The surface this binder covers is a patch of β-strands and neighbouring loops on the tail terminator of an unclassified Caudoviricetes phage. The binder is a 118-residue nanobody, whose three variable loops (CDR1, CDR2 and CDR3) sit on a framework. All structures here are models, so read every effect on binding as a prediction drawn from them.

Target sequence: MSFPDPTVTARAYLTPRLDAPVFLDEPDSDTYDYREPCVIINDVGSRVLYQGVFLDAFLHFDVRGVSRETCEILAGRVRDLMNAWESVDSSVVIQDGKDFPKWSPEADRRIPAYEFSFRAWLRPSTK

Starting nanobody: QVQLQESGGGLVQAGGSLRLSCAASAATFTISIMGWYRQAPGKERAAAAAALSSGYIYAADSVKGRFTISRDNAKNTVYLQMNSLKPEDTAVYYCAAVTDEDLSKTYWGQGTQVTVSS

The predicted pose of the binder on its target:
């Protein structure tokens, strides 16, 4: 029985459904223009529940774009996809998908960005 | 602090049925997960079923289709209907609960013996 990394699992779900790339860490400026659209997923408090039957995934999404408008559209798309995840994957039980994206630009580089949090419980993979 | 009281165990013939109940004492927190583990002779304790306060139901593959878990949130009580029982279902069944006070902590009942004769 294995516990998948919930950020890897979320990226695998999102990647075929988005035009923008999905990263699990700040992209290297040598390989990606930070002013282009992207999504960064962070694990902000995942833990094992019920003696290893469930993984409580607590994720944070940093959604970047070229303008406030493109950021807002992409963030809304990502949020909608995350809230549809359990209808596509029976191993996902959404606990809190109600956080709305909020404007949160990166100050030093003046990167347009929206952010939101999401919580779901995942069953361990049997593969 | 949560105290769990199991009932409904006993001796039954193969193919028979039993219904287990577990009531949680006056909890001031939401009981996020209630369910059962079981421990057969010479085996490790393993999860059999769980019911989340949200209504989500989990059952281990070994009992799917034969055991049905249900939950009465108003009474803080969980039920396990065990049908088509097999000798390999013989085990001590432990009620288990997790509250939203501390999701890393699991509360346990004292256990109830289920014995399935061939």
């Amino acid at each position: 029985m294995s516990f998948p990394d919930p950020t890897v699992t979320a990226r695998a779900y999102l990647t075929p459904r988005l035009d923008a790339p999905v990263f699990l860490d700040e992209p290297d400026s040598d390989t990606y223009d930070y002013r282009e659209p992207c999504v960064i997923i962070n694990d902000v408090g995942s833990r094992v529940l019920y003696q290893g039957v469930f993984l409580d995934a607590f994720l944070h999404f940093d959604v970047r774009g070229v303008s406030r408008e493109t950021c807002e559209i992409l963030a809304g798309r990502v949020r909608d996809l995350m809230n549809a995840w359990e209808s596509v994957d029976s191993s996902v039980v959404i606990q809190d998908g109600k956080d709305f994206p909020k404007w949160s630009p990166e100050a030093d580089r003046r990167i347009p960005a929206y952010e939101f949090s999401f919580r779901a419980w995942l069953r361990p993979s049997t593969k | 602090q949560v105290q769990l009281q199991e009932s409904g165990g006993g001796l039954v013939q193969a193919g028979g049925s039993l219904r287990l109940s577990c009531a949680a004492s006056a909890a001031t927190f939401t009981i996020s997960i209630m369910g059962w583990y079981r421990q057969a002779p010479g085996k490790e304790r393993a999860a059999a079923a769980a019911a989340l306060s949200s209504g989500y139901i989990y059952a281990a593959d070994s009992v799917k289709g034969r055991f049905t878990i249900s939950r009465d949130n108003a009474k803080n009580t969980v039920y396990l209907q065990m049908n088509s029982l097999k000798p390999e279902d013989t085990a001590v069944y432990y009620c288990a609960a997790v509250t939203d006070e501390d999701l890393s902590k699991t509360y346990w009942g004292q256990g109830t013996q289920v014995t399935v004769s061939s």

Numbering runs sequentially along each chain and follows no antibody scheme. Each step mutates the parent, the best nanobody so far, and is judged against it.

Problem. Briefly, what does mutating Leu52 to Ser in CDR2 do to predicted binding?

Solution. It impairs it. Leu52 rests against the target's Phe54, Val93 and Trp121, and with serine the model finds no reliable binding pose. A small polar side chain probably leaves this hydrophobic patch poorly covered. The parent stays.

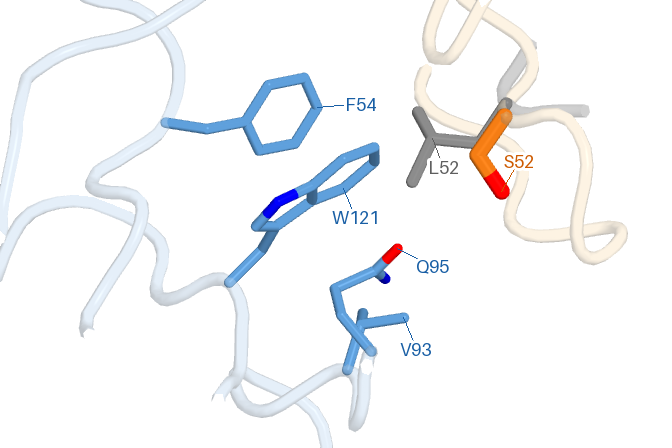
Leu52 to Ser near the target's Phe54, Val93 and Trp121, with the old side chain gray, the new one orange and target residues blue. These views use one predicted model apiece and draw its polar contacts as dashes; the discussion ignores those that don't recur across predictions.

Problem. Is Ser32 to Trp in CDR1, together with Thr106 to Ser in CDR3, predicted to be neutral for binding?

Solution. No, it is detrimental. In the parent, Ser32 lies against the target's Trp121 and Thr106 hydrogen-bonds to the target's Gln51. The variant cannot be placed with confidence. Tryptophan may crowd the site, while serine keeps a hydroxyl, but the two effects cannot be separated. Both are dropped.

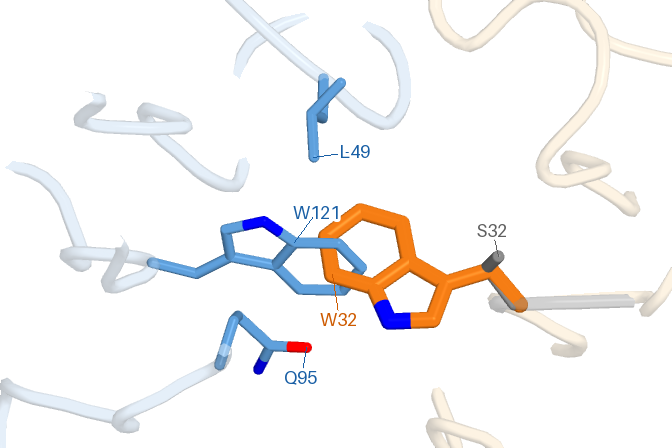
Overlay of Ser32 to Trp near the target's Leu49, Gln95 and Trp121.

Problem. Rate Gly35 to Ile in CDR1 for predicted binding: helps, hurts or neutral?

Solution. It hurts and is discarded. Gly35 only grazes the target's Tyr50, and isoleucine leaves the pose uncertain. Having no side chain, glycine may be providing room that the target's ring needs.

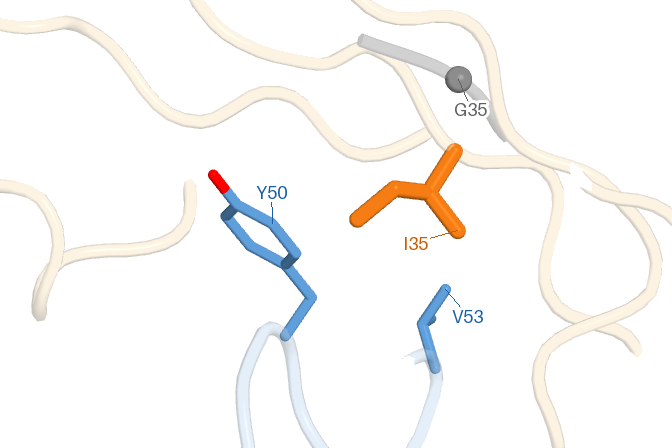
Gly35 to Ile beside the target's Tyr50 and Val53.

Problem. In the model, does Val98 to Ile in CDR3 help or hurt binding?

Solution. It helps, and the variant becomes the parent. The local contact does not explain this, since valine packs against the target's Tyr50 and isoleucine merely brushes it.

The gains lie in the framework. The backbones of Arg45 and Ala47 now hydrogen-bond to the target's Gln51, and Ala47 meets the target's Tyr50. In exchange, Ala96 loses its packing on that tyrosine, Tyr37 its hydrogen bond to that tyrosine's backbone, and Thr106 its bond to the target's Gln51. The extra carbon seems to reseat this target loop against the nanobody.

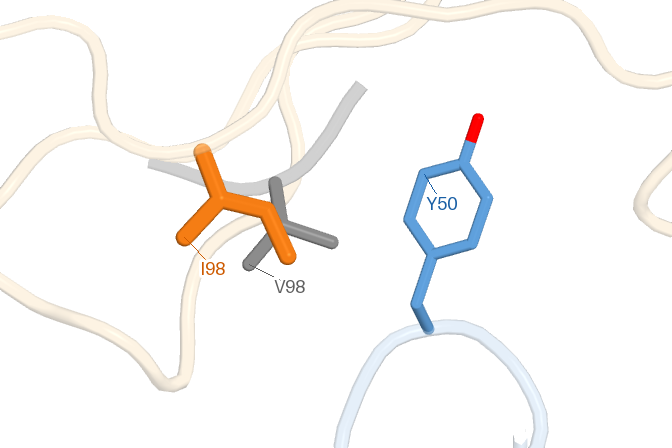
Val98 to Ile beside the target's Tyr50.

Problem. Before Ala96 to Gln in CDR3 goes on the order sheet, is it expected to hurt binding?

Solution. Yes, predicted binding suffers badly, so alanine stays. Ala96 now sits at the fringe of the target's Tyr50, and glutamine yields no convincing complex. A longer, polar side chain may not fit there.

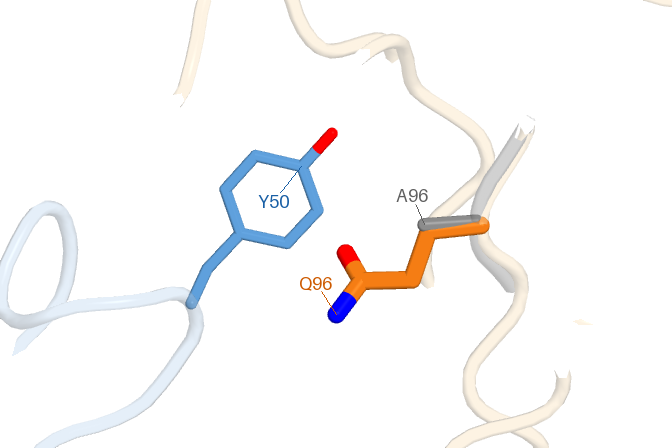
Overlay of Ala96 to Gln beside the target's Tyr50.

Problem. How do Leu52 to Tyr and Tyr58 to Val, both in CDR2, affect the computed favourability of binding?

Solution. It goes down sharply, and neither is kept. The parent's Leu52 covers the target's Phe54, Val93 and Trp121, while Tyr58 leans on the target's Val53. No dependable pose survives. Tyrosine could be too bulky at one site, or valine too short at the other.

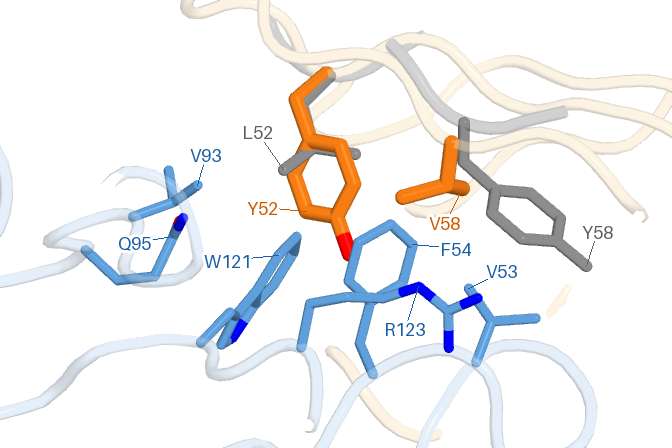
Overlay of Leu52 to Tyr and Tyr58 to Val near the target's Val53, Phe54, Val93 and Trp121.

Problem. Briefly, what does Tyr58 to Leu alone do to predicted binding?

Solution. It impairs it severely, and the parent stands. Leucine might seem a fair partner for the target's Val53, which Tyr58 contacts, yet the model cannot settle on a pose. Hydrophobicity alone is apparently insufficient, and the ring's shape or its hydroxyl may matter.

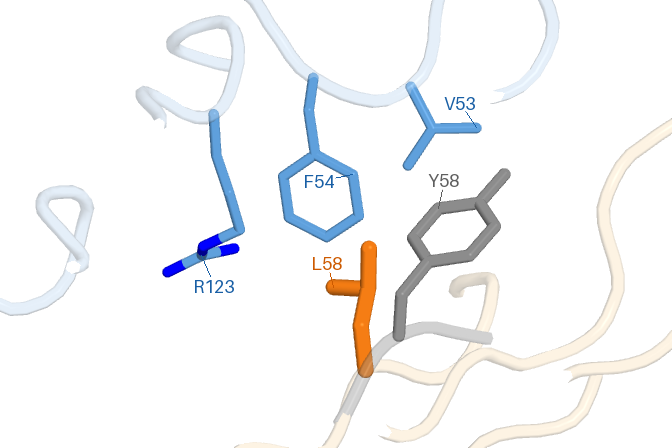
Tyr58 to Leu near the target's Val53, Phe54 and Arg123.

Problem. Is Leu103 to Phe in CDR3 a neutral change for modelled binding?

Solution. Yes, it is about neutral, so leucine remains. Leu103 packs against the target's Trp121. Phenylalanine keeps that contact and also reaches the target's Leu49, Asp56 and Arg119. The wider footprint brings no clear benefit, perhaps because covering charged groups with a nonpolar ring has a cost.

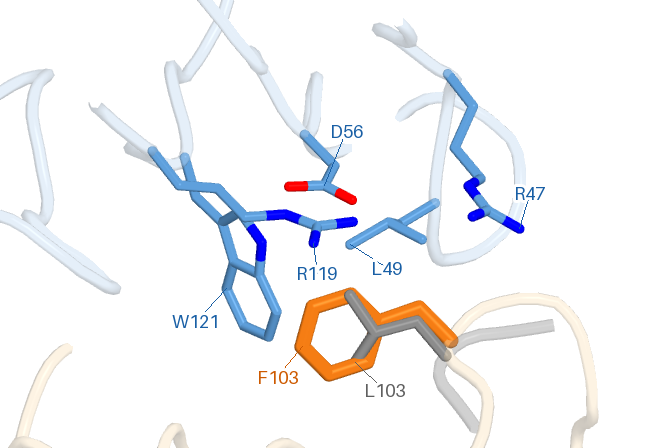
Leu103 to Phe among the target's Leu49, Asp56, Arg119 and Trp121.

Problem. Rate Leu52 to Ser in CDR2 with Ser104 to Tyr in CDR3: does the pair help, hurt or leave predicted binding alone?

Solution. It hurts greatly and is set aside. The parent has Leu52 on the target's hydrophobic patch and Ser104 just within reach of the target's Arg47, whereas the variant has no trustworthy pose. Ser52 was already unfavourable in the first step, so this says little about Tyr104 itself.

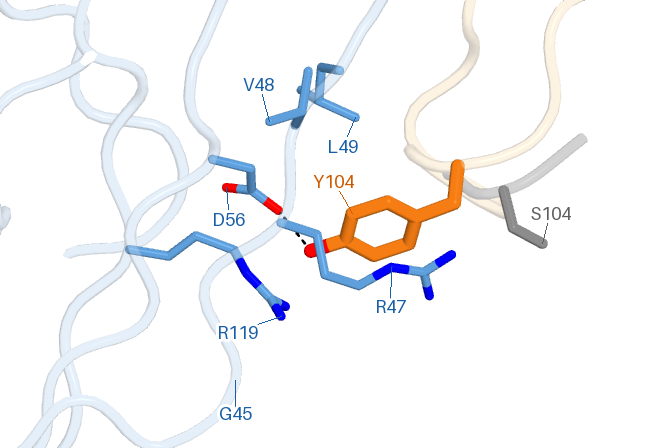
Ser104 to Tyr near the target's Arg47, Leu49 and Asp56.

Problem. Does Gly35 to Trp in CDR1, with Leu103 to Tyr in CDR3, help or hurt predicted binding?

Solution. It hurts a great deal, and both are dropped. Gly35 skims the target's Tyr50 and Leu103 meets its Trp121, but the variant's placement is unresolved. Since position 103 accepts phenylalanine and position 35 fares poorly with isoleucine, Trp35 is the likelier cause.

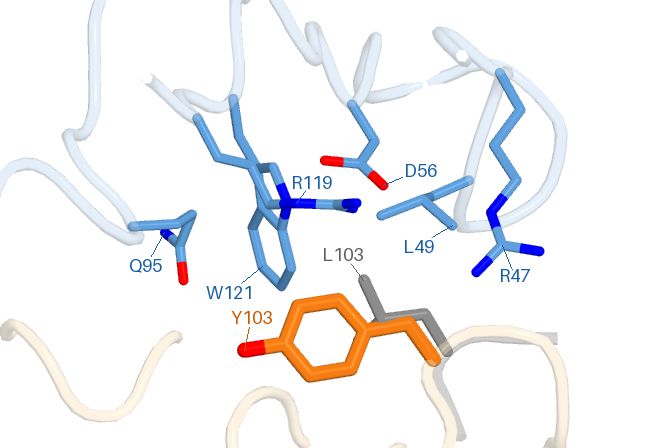
Overlay of Leu103 to Tyr near the target's Leu49, Asp56, Arg119 and Trp121.

Problem. Before ordering Gly35 to Trp with Ser104 to Asp, should we expect binding to suffer?

Solution. Yes, heavily, so the parent is unchanged. Aspartate could in principle pair with the target's Arg47, which Ser104 hardly reaches, but no credible pose emerges to show it. Bulk beside the target's Tyr50 is again a suspect, although neither mutation is isolated.

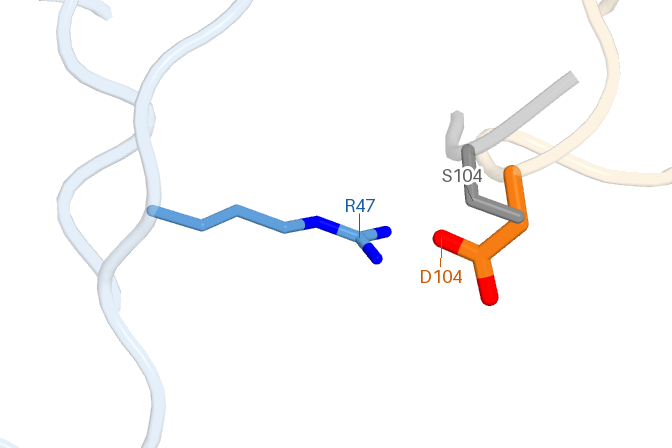
Overlay of Ser104 to Asp beside the target's Arg47.

Problem. How is the computed favourability of binding affected by Asp100 to Phe and Leu103 to Pro, both in CDR3?

Solution. It goes up greatly, and this variant becomes the parent. Asp100 makes no consistent contact, whereas Phe100 packs against the target's Val93 and Gln95 and hydrogen-bonds to that glutamine through its backbone. Pro103 retains leucine's contact with the target's Trp121.

CDR2 also changes partners. Leu52 leaves the target's Val93 and Trp121 for its Ser91, and Tyr56 also releases that valine. Ser54 now rests on the target's Ser90 and hydrogen-bonds to its backbone. An aromatic ring plausibly suits this strand surface better than a carboxylate, and proline may stiffen the loop, but the credit belongs to the pair.

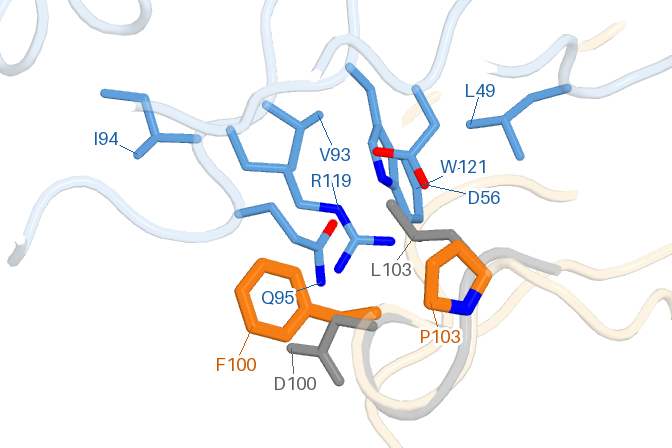
Overlay of Asp100 to Phe and Leu103 to Pro near the target's Val93, Gln95 and Trp121.

Problem. Briefly, what do Ser32 to Ile and Met34 to Tyr in CDR1 do to predicted binding?

Solution. They impair it severely and are discarded. Ser32 contacts the target's Trp121 and Met34 lies at the edge of its Tyr50. With both enlarged, the pose becomes unreliable. Crowding at position 32 would fit the tryptophan result too, but neither variant tests it alone.

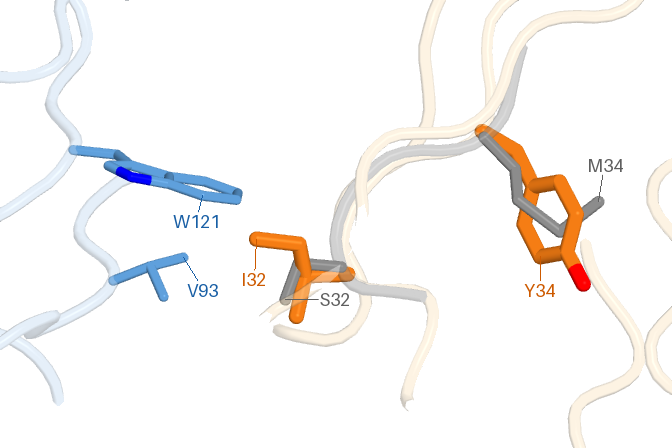
Overlay of Ser32 to Ile and Met34 to Tyr, with the target's Val93 and Trp121.

Problem. Is Gly35 to Ser in CDR1, with Tyr58 to Gln in CDR2, expected to be neutral for binding?

Solution. No, it is highly detrimental, and the parent stays. Tyr58 now packs against the target's Val53 and Arg123, while Gly35 still grazes its Tyr50. The variant gives no well-defined complex. Both positions have proved sensitive individually, so either mutation could be responsible.

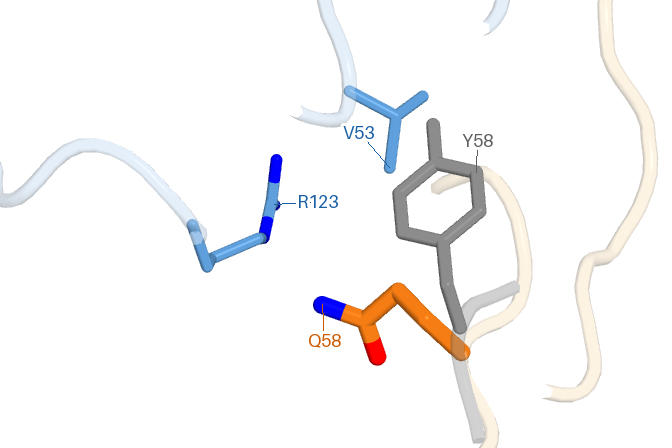
Overlay of Tyr58 to Gln beside the target's Val53 and Arg123.

Problem. Rate Ile98 to Tyr with Ser104 to Gln, both in CDR3, for modelled binding: helps, hurts or neutral?

Solution. The pair hurts and is not kept. Ile98 by now contacts the target's Tyr50 and Trp121. Tyrosine keeps both, adds the target's Leu49 and hydrogen-bonds to the backbone of its Tyr50. Gln104 packs against the target's Arg47, which serine scarcely touches, and the binder's Ala50 gains the target's Phe54.

However, Tyr37 loses a hydrogen bond to the backbone of the target's Gln51, and Phe100 slips off the target's Val93. These losses may outweigh the additions.

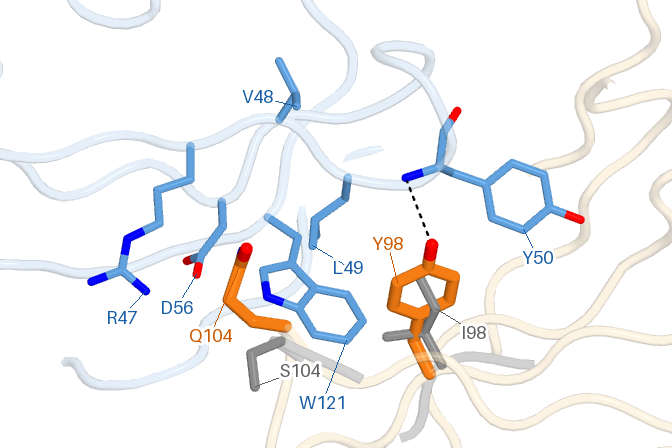
Ile98 to Tyr and Ser104 to Gln near the target's Arg47, Leu49, Tyr50 and Trp121.

Problem. Does Ser54 to Lys in CDR2, with Phe100 to Tyr in CDR3, help or hurt predicted binding?

Solution. It hurts greatly, and both are dropped. Lys54 trades serine's packing and hydrogen bond at the target's Ser90 for a salt bridge with its Glu86. Tyr100 keeps phenylalanine's contacts and adds a hydrogen bond to the backbone of the target's Gln95, while the binder's Ala50 gains the target's Phe54. An exposed salt bridge may be poor compensation, but the contacts do not explain so large a decline.

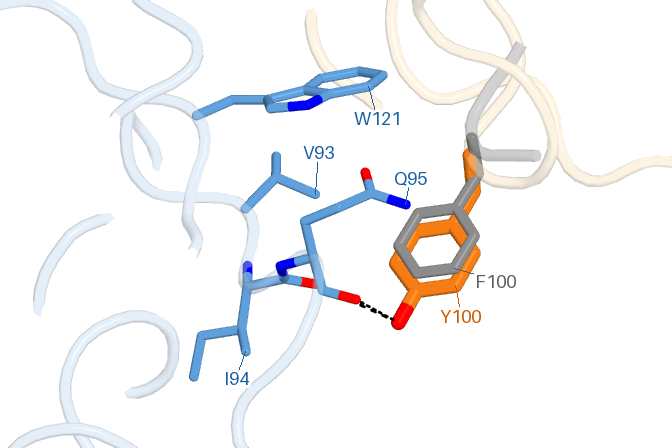
Phe100 to Tyr beside the target's Val93, Gln95 and Trp121.

The best design carries Val98 to Ile, Asp100 to Phe and Leu103 to Pro. It has a confidently modelled interface and is predicted to bind far better than the starting nanobody.

Final nanobody: QVQLQESGGGLVQAGGSLRLSCAASAATFTISIMGWYRQAPGKERAAAAAALSSGYIYAADSVKGRFTISRDNAKNTVYLQMNSLKPEDTAVYYCAAITFEDPSKTYWGQGTQVTVSS

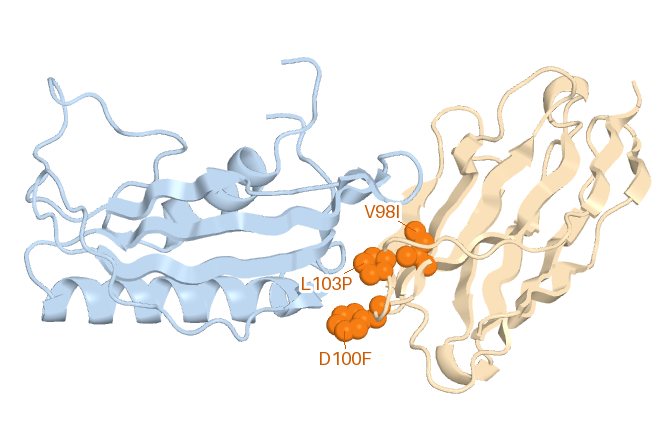
The final complex, with the target pale blue, the binder pale orange and side chains that differ from the start as orange spheres.

The predictions favour a binder that cradles the target's Tyr50 and Gln51 with its framework, using Tyr37 and the backbones of Trp36, Arg45, Ala47 and Ala49. Nearby, they favour leaving Gly35 and Ala96 small and placing isoleucine at 98. The target's Trp121 is covered by the binder's Ser32, Ile33, Ile98 and Pro103, and its Val93 and Gln95 by Phe100, which is favoured in combination with that proline.

In CDR2, the models favour a hydrophobic leucine at 52 against the target's Phe54, serine at 54 beside its Ser90, and tyrosines at 56 and 58 against its Arg123, with Tyr58 also covering its Val53. They argue against bulk at 35 or 96, a small polar residue at 52 and loss of the ring at 58, and against adding contacts at the expense of those already holding the interface.